The target was the competence protein ComEA, a helix-hairpin-helix repeat protein from Alteromonadaceae: MKKLKYLILSAALVSGCAFMPAQAAETAPKEVMTQAFEAKLDINKASAEELTALPGVGMKKAAEIVKFRELNGNFKSVDELVNVKGIGVKMVAKISGLVKV

The starting design was a 66-residue minibinder: DEDEEEELEELITAITFQIRLTIIRIRRLRREGPGRRSRRAIRALIAQLAALIIILIILLRERHHN

Let's begin with the site. The binder's first helix lay across a nonpolar surface that included target Phe37, Leu41, Ala53, Leu54 and Leu98, and reached an acidic edge at Glu49 and Glu50. Its second helix covered target Val32 and Met33. All structures and changes in binding here came from computational prediction, and none was measured in an experiment.

## Candidate 1: position 15

Ile15→Met changed a first-helix residue that only grazed target Ala36. Predicted affinity held level, so the starting sequence remained the working design. The methionine found no lasting partner, and binder Gln18 stopped resting against target Ala36.

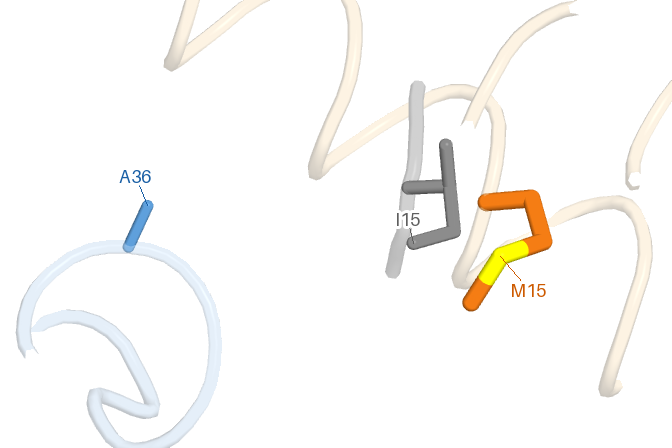
Ile15→Met near target Ala36, with the old side chain in gray, the new one in orange and the target in blue. Here and below, any dashes link polar atoms that lie close in one sampled model; some don't hold up in repeat predictions, and the text doesn't count them.

## Candidate 2: positions 11 and 14

Next came Leu11→Ala + Ala14→Val. The leucine had rested against target Leu4, Ile8 and Phe37, while the alanine just brushed Leu98. The pair was predicted to improve binding, and this became the working design.

Binder Ala11 kept only target Phe37, but Val14 now met target Ala36 and Phe37, and binder Ile15 settled against target Met33. Moving bulk one turn along the helix may have improved the fit, though neither substitution was tested alone.

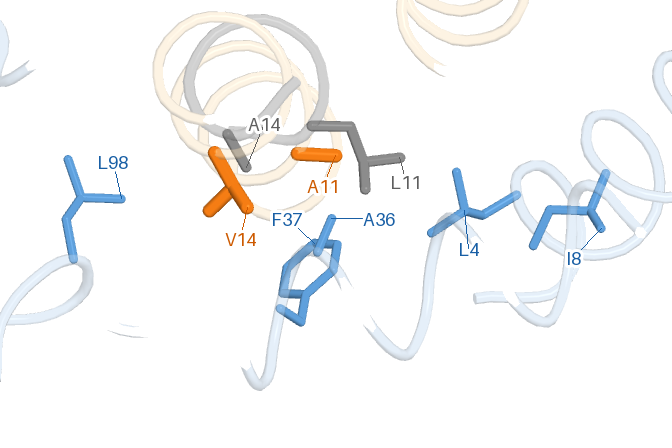
Leu11→Ala + Ala14→Val among target Leu4, Ile8, Ala36, Phe37 and Leu98.

## Candidate 3: position 20

Arg20→Phe put an aromatic ring where arginine had leaned on target Ala53. The candidate ranked worse and was dropped. The ring still reached Ala53, but binder Ile15 lost target Met33, and binder Ala51 and Leu52 lost target Val32. Perhaps the rigid side chain disturbed how both helices sat.

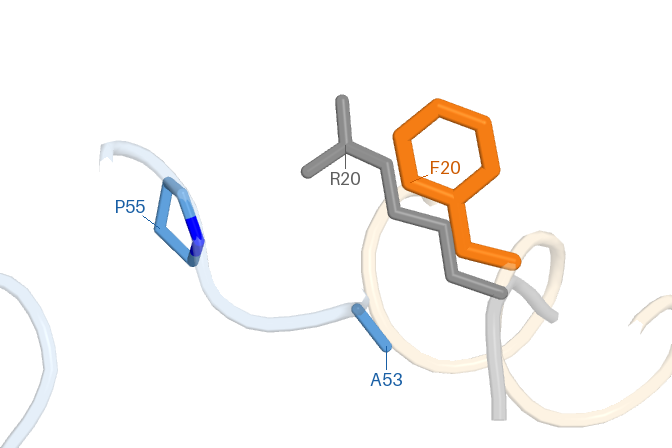
Arg20→Phe beside target Ala53 and Pro55.

## Candidate 4: position 55

On the second helix, Ile55→Val shortened a side chain that lay against target Met33. Predicted affinity rose, and the valine was kept.

Despite being smaller, it touched target Pro29, Val32 and Met33. Binder Ala11 also reached Met33, while binder Ala51 and Ile58 eased away from target Val32 and Ala11, respectively. Removing one carbon probably let this part of the helix nestle closer.

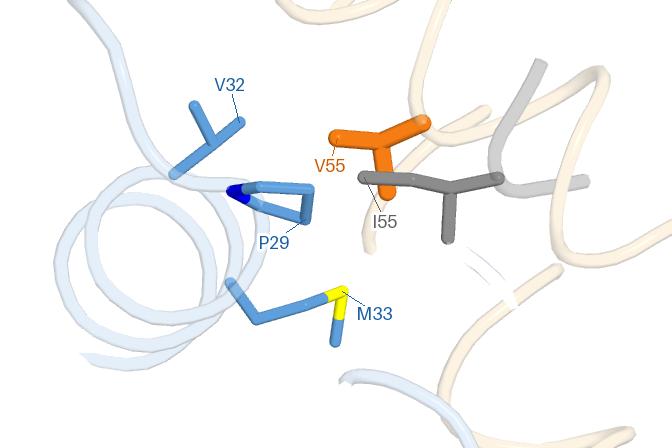
Ile55→Val with target Pro29, Val32 and Met33.

## Candidate 5: along the second helix

Now consider Ile46→Glu + Gln48→Arg + Ala51→Gly + Ile54→Arg. Of the old residues, only Ala51 had any regular contact, a faint one with target Val32. The combination was predicted to stabilize the complex and became the working design.

The binder shifted, and its Arg54 lay against target Glu26 in a salt bridge. Binder Arg48 skimmed target Gln35 and Ala39, Gly51 stayed marginal, and Glu46 had no partner. The new charge pair is a plausible contributor, but the gain belongs to the whole set.

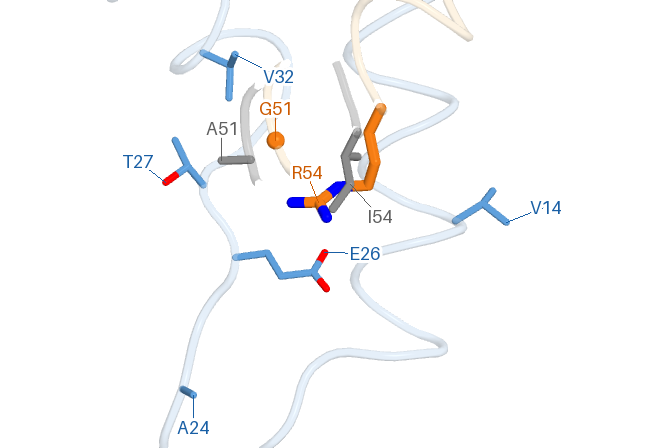
Ile54→Arg + Ala51→Gly with target Glu26, Thr27, Val32 and nearby residues.

## Candidate 6: along the first helix

The substitutions were Glu4→Trp + Thr13→Val + Ile15→Tyr + Gln18→Ile. Binder Glu4 had brushed target Met1 and Lys3, Thr13 had grazed target Leu98, and Ile15 had rested on target Met33. Gln18 had hydrogen-bonded to the target backbone at Ala36 and Ala39. Predicted affinity fell sharply, and the set was discarded.

In a shifted pose, the tryptophan met target Lys3, Leu4 and Leu7, and the tyrosine met Val32, but binder Val14 lost target Phe37 and Leu98. The isoleucine touched target Ala36 and Ala39, yet its side chain cannot form hydrogen bonds. Those losses may have outweighed the new contacts.

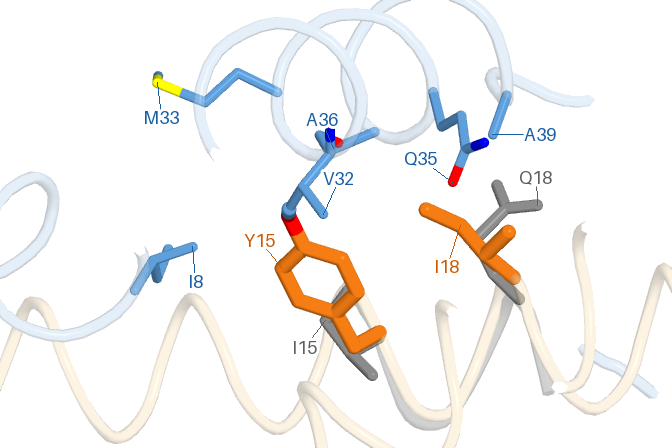
Gln18→Ile + Ile15→Tyr near target Val32, Met33, Ala36 and Ala39.

## Candidate 7: both helices

Glu7→Arg + Ile15→Met + Ile58→Gly + Glu62→Arg replaced residues that touched, in order, target Met1, Met33, Ile8 with Pro29, and, lightly, Leu7. The ranking hardly moved, and the working design stayed.

The methionine met target Met33 and Ala36, while the other new residues were disengaged. The binder shifted, losing its salt bridge to target Glu26 but gaining contacts with target Leu7, Ala11 and Val14. Gains and losses may have cancelled.

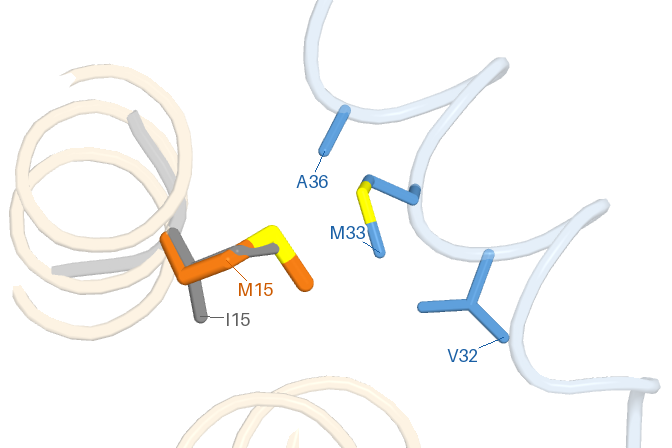
Ile15→Met near target Val32, Met33 and Ala36, with the old binder laid onto the new pose.

## Candidate 8: position 17

Phe17→Tyr added a hydroxyl to a ring surrounded by target Leu41, Ala53, Leu54 and Leu98. It was predicted to impair binding, so phenylalanine stayed.

The tyrosine hydrogen-bonded to the target backbone at Leu41 and Leu98 but gave up the nonpolar contact with Leu41. Burying a hydroxyl means stripping away its water, and the new bonds probably did not repay that cost.

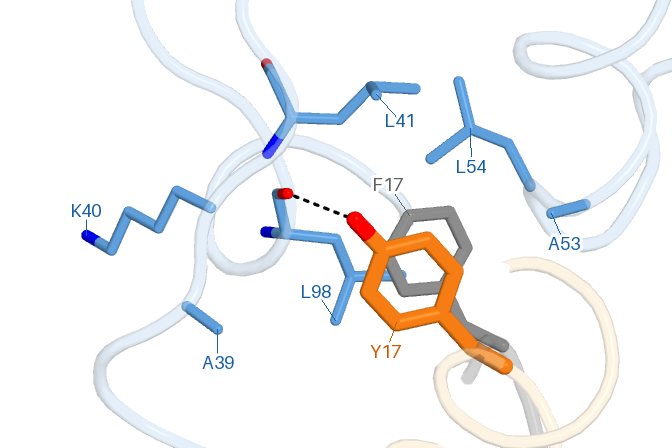
Phe17→Tyr among target Leu41, Ala53, Leu54 and Leu98.

## Candidate 9: position 3

Asp3→Glu lengthened an acidic residue with no regular target partner. Predicted binding was essentially unchanged, and the substitution was left behind. The glutamate was equally unengaged, although binder Arg20 gained a hydrogen bond to the backbone of target Thr52.

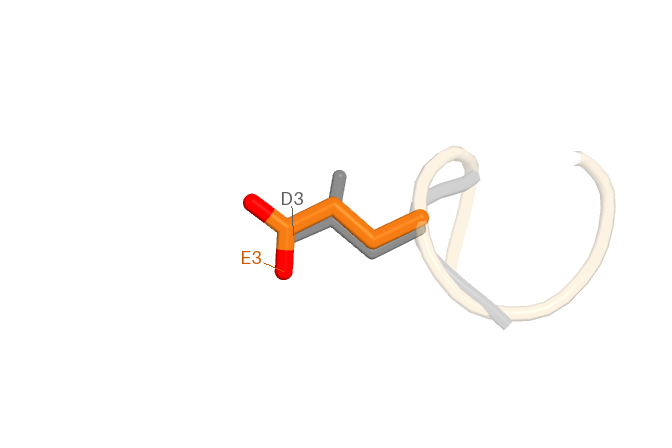
Asp3→Glu, with no target residue close enough to draw.

## Candidate 10: positions 17, 54, 59 and 62

Here we had Phe17→Leu + Arg54→Gly + Leu59→Ile + Glu62→Arg. Phe17 had occupied the nonpolar pocket, and Arg54 had paired with target Glu26. Binder Leu59 had skimmed target Ile8 and Met33, and Glu62 had brushed target Leu7. This candidate ranked far worse and was set aside.

The pose moved. Binder Leu17 fell short of target Leu41, the glycine offered no salt bridge, and binder Gln18 lost its hydrogen bond to target Ala36. An underfilled pocket and a missing charge pair could both have contributed.

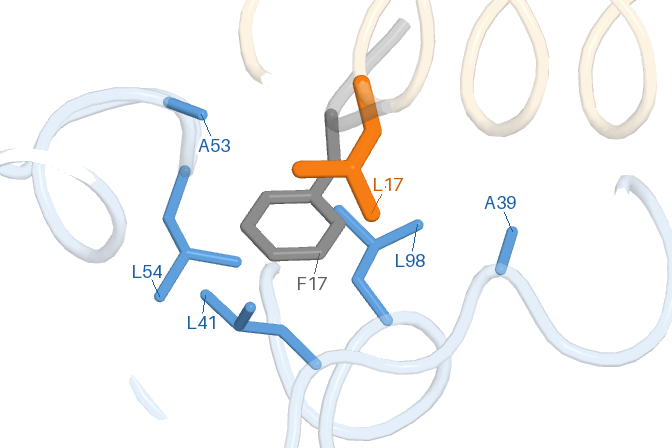
Phe17→Leu with target Leu41, Ala53, Leu54 and Leu98.

## Candidate 11: positions 4, 14, 21 and 28

This set was Glu4→Lys + Val14→Ile + Leu21→Gln + Arg28→Lys. Binder Glu4 had been peripheral, Val14 had touched target Ala36, Phe37 and Leu98, and Leu21 had covered target Leu41, Glu50 and Ala53. Arg28 had formed a salt bridge with target Glu50.

The substitutions were predicted to destabilize the complex severely and were not kept. The binder could not be placed reliably, so contacts cannot explain the result. Crowding at position 14 and polarity at 21 are only possibilities.

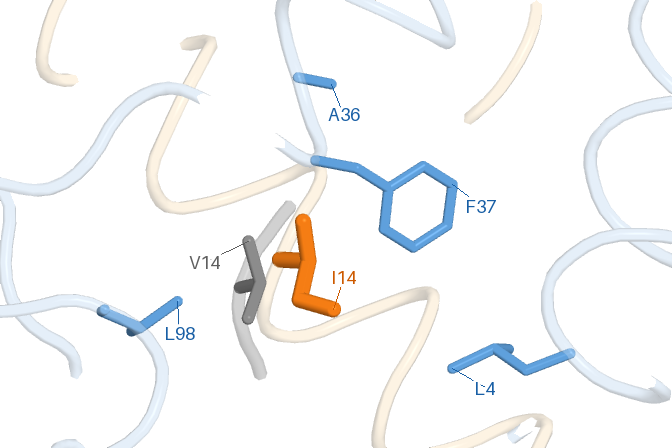
Val14→Ile with target Leu4, Ala36, Phe37 and Leu98.

## Candidate 12: helices and loop

In Glu4→Ala + Glu7→Arg + Gly35→Thr + Ile58→Gly, the glutamates had lain by the target's N-terminus, the loop glycine had been free, and the isoleucine had touched target Ile8 and Pro29. Predicted affinity stayed about level, leaving the working design in place. The pose shifted and none of the new residues engaged the target, which suggests the old contacts were dispensable.

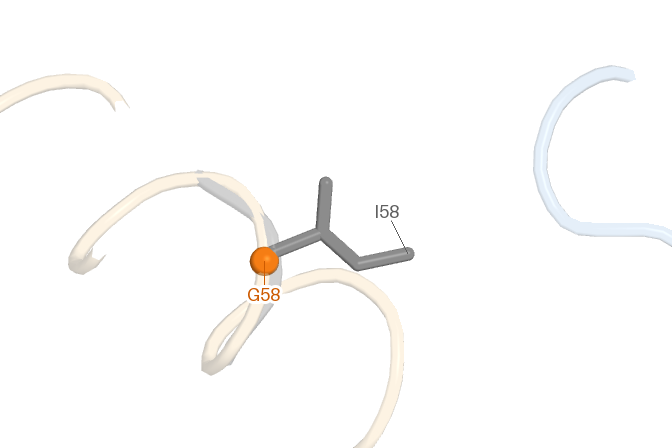
Ile58→Gly, with the old binder laid onto the new pose and no target residue near enough to draw.

## Candidate 13: positions 4, 7, 36 and 44

Glu4→Ala + Glu7→Arg + Arg36→Ala + Ala44→Ser changed the same glutamates near target Met1, along with two residues outside the interface. It ranked alongside the working design and was not adopted. The new residues found no partners, though a shift brought binder Ile23 against target Ser10, Ala11 and Val14, apparently without net benefit.

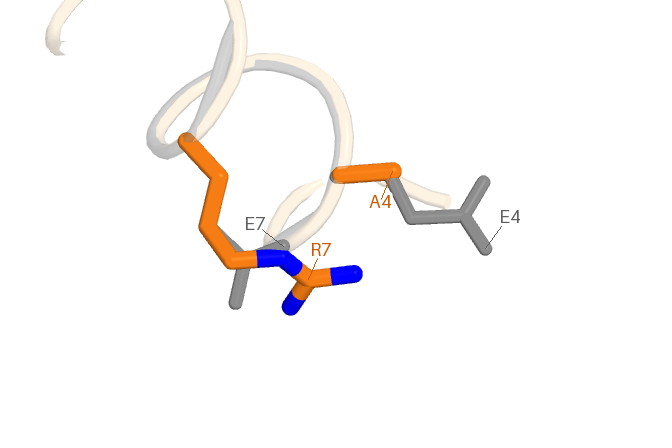
Glu4→Ala + Glu7→Arg, with the old binder overlaid on the new pose and no target residue in drawing range.

## Candidate 14: position 2

Glu2→Pro altered a residue near the binder's tip that had no lasting target contact. The ranking held steady, and glutamate was retained. Proline made no contact either, and was probably tolerated because a helix's first turn accommodates it well.

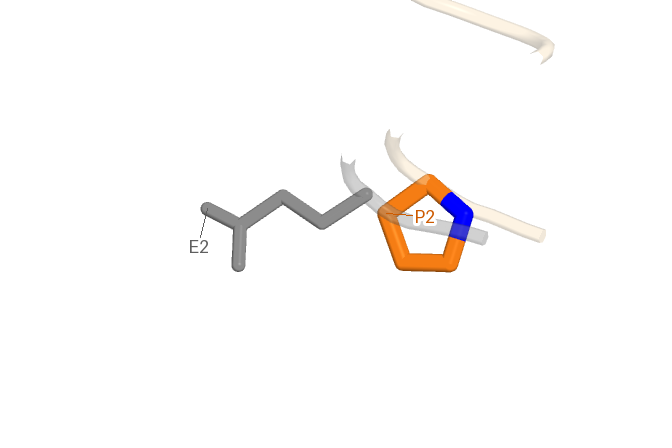
Glu2→Pro, with no target residue near enough to show.

## Candidate 15: position 30

Arg30→Ile exchanged an unpartnered charge for a nonpolar side chain. No real change in binding was predicted, and the working design stood. The isoleucine also stayed off the target, which likely explains the indifference.

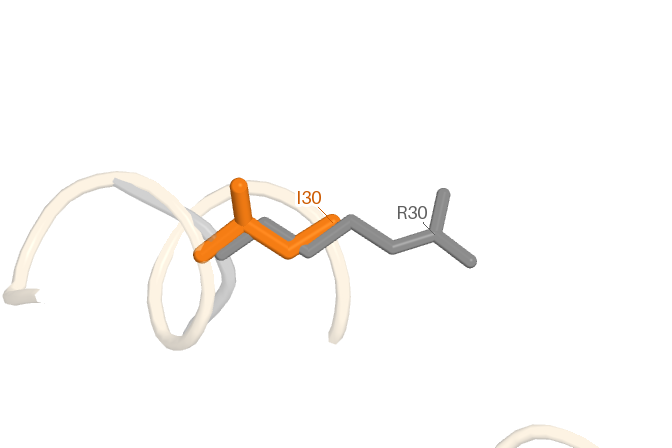
Arg30→Ile, with no target residue within drawing distance.

## Candidate 16: position 27

Arg27→Glu reversed the charge of another first-helix residue without a target partner. Predicted affinity was much the same, so arginine remained. The glutamate did not engage the target, suggesting that charge mattered little at this position.

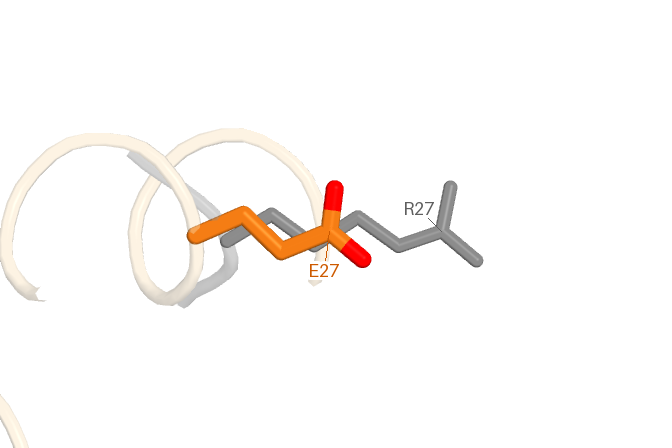
Arg27→Glu, with the target too distant to draw.

## What this target wants

The best design overall was candidate 5, which ranked far better than the start and had a confidently predicted interface. It carried Leu11→Ala + Ala14→Val + Ile46→Glu + Gln48→Arg + Ala51→Gly + Ile54→Arg + Ile55→Val.

Its sequence was: DEDEEEELEEAITVITFQIRLTIIRIRRLRREGPGRRSRRAIRALEARLAGLIRVLIILLRERHHN

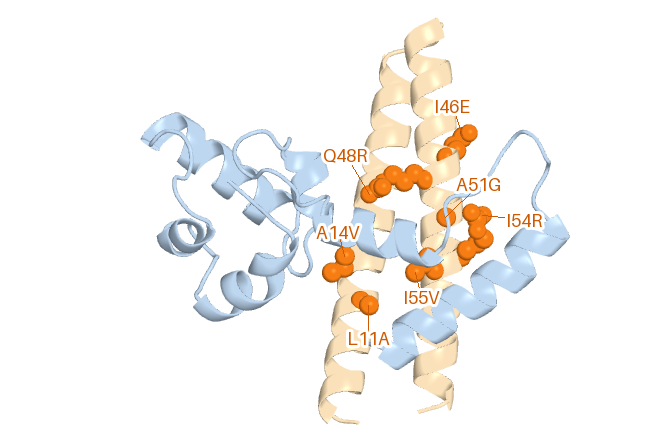
The final complex, with the target pale blue, the binder pale orange and side chains that differ from the start as orange spheres.

The predictions favored a closely fitted nonpolar center. Binder Phe17 filled the pocket of target Leu41, Ala53, Leu54 and Leu98, with binder Leu21 and Ile24 alongside. Modest side chains suited the neighboring surface: alanine at 11 together with valine at 14 over target Phe37, and valine at 55 against target Pro29, Val32 and Met33.

The favored design also had polar contacts, though none was tested alone. Binder Gln18 hydrogen-bonded to the target backbone, while arginines at 25 and 28 paired with target Glu50, at 31 with Glu49, and at 54 with Glu26.

The predictions argued against tyrosine at 17 and phenylalanine at 20, and strongly against the combinations that replaced Gln18, Phe17, or Val14 and Leu21. Single changes away from the interface made little difference. Above all, they favored preserving the nonpolar center and its polar partners, with side chains sized to fit.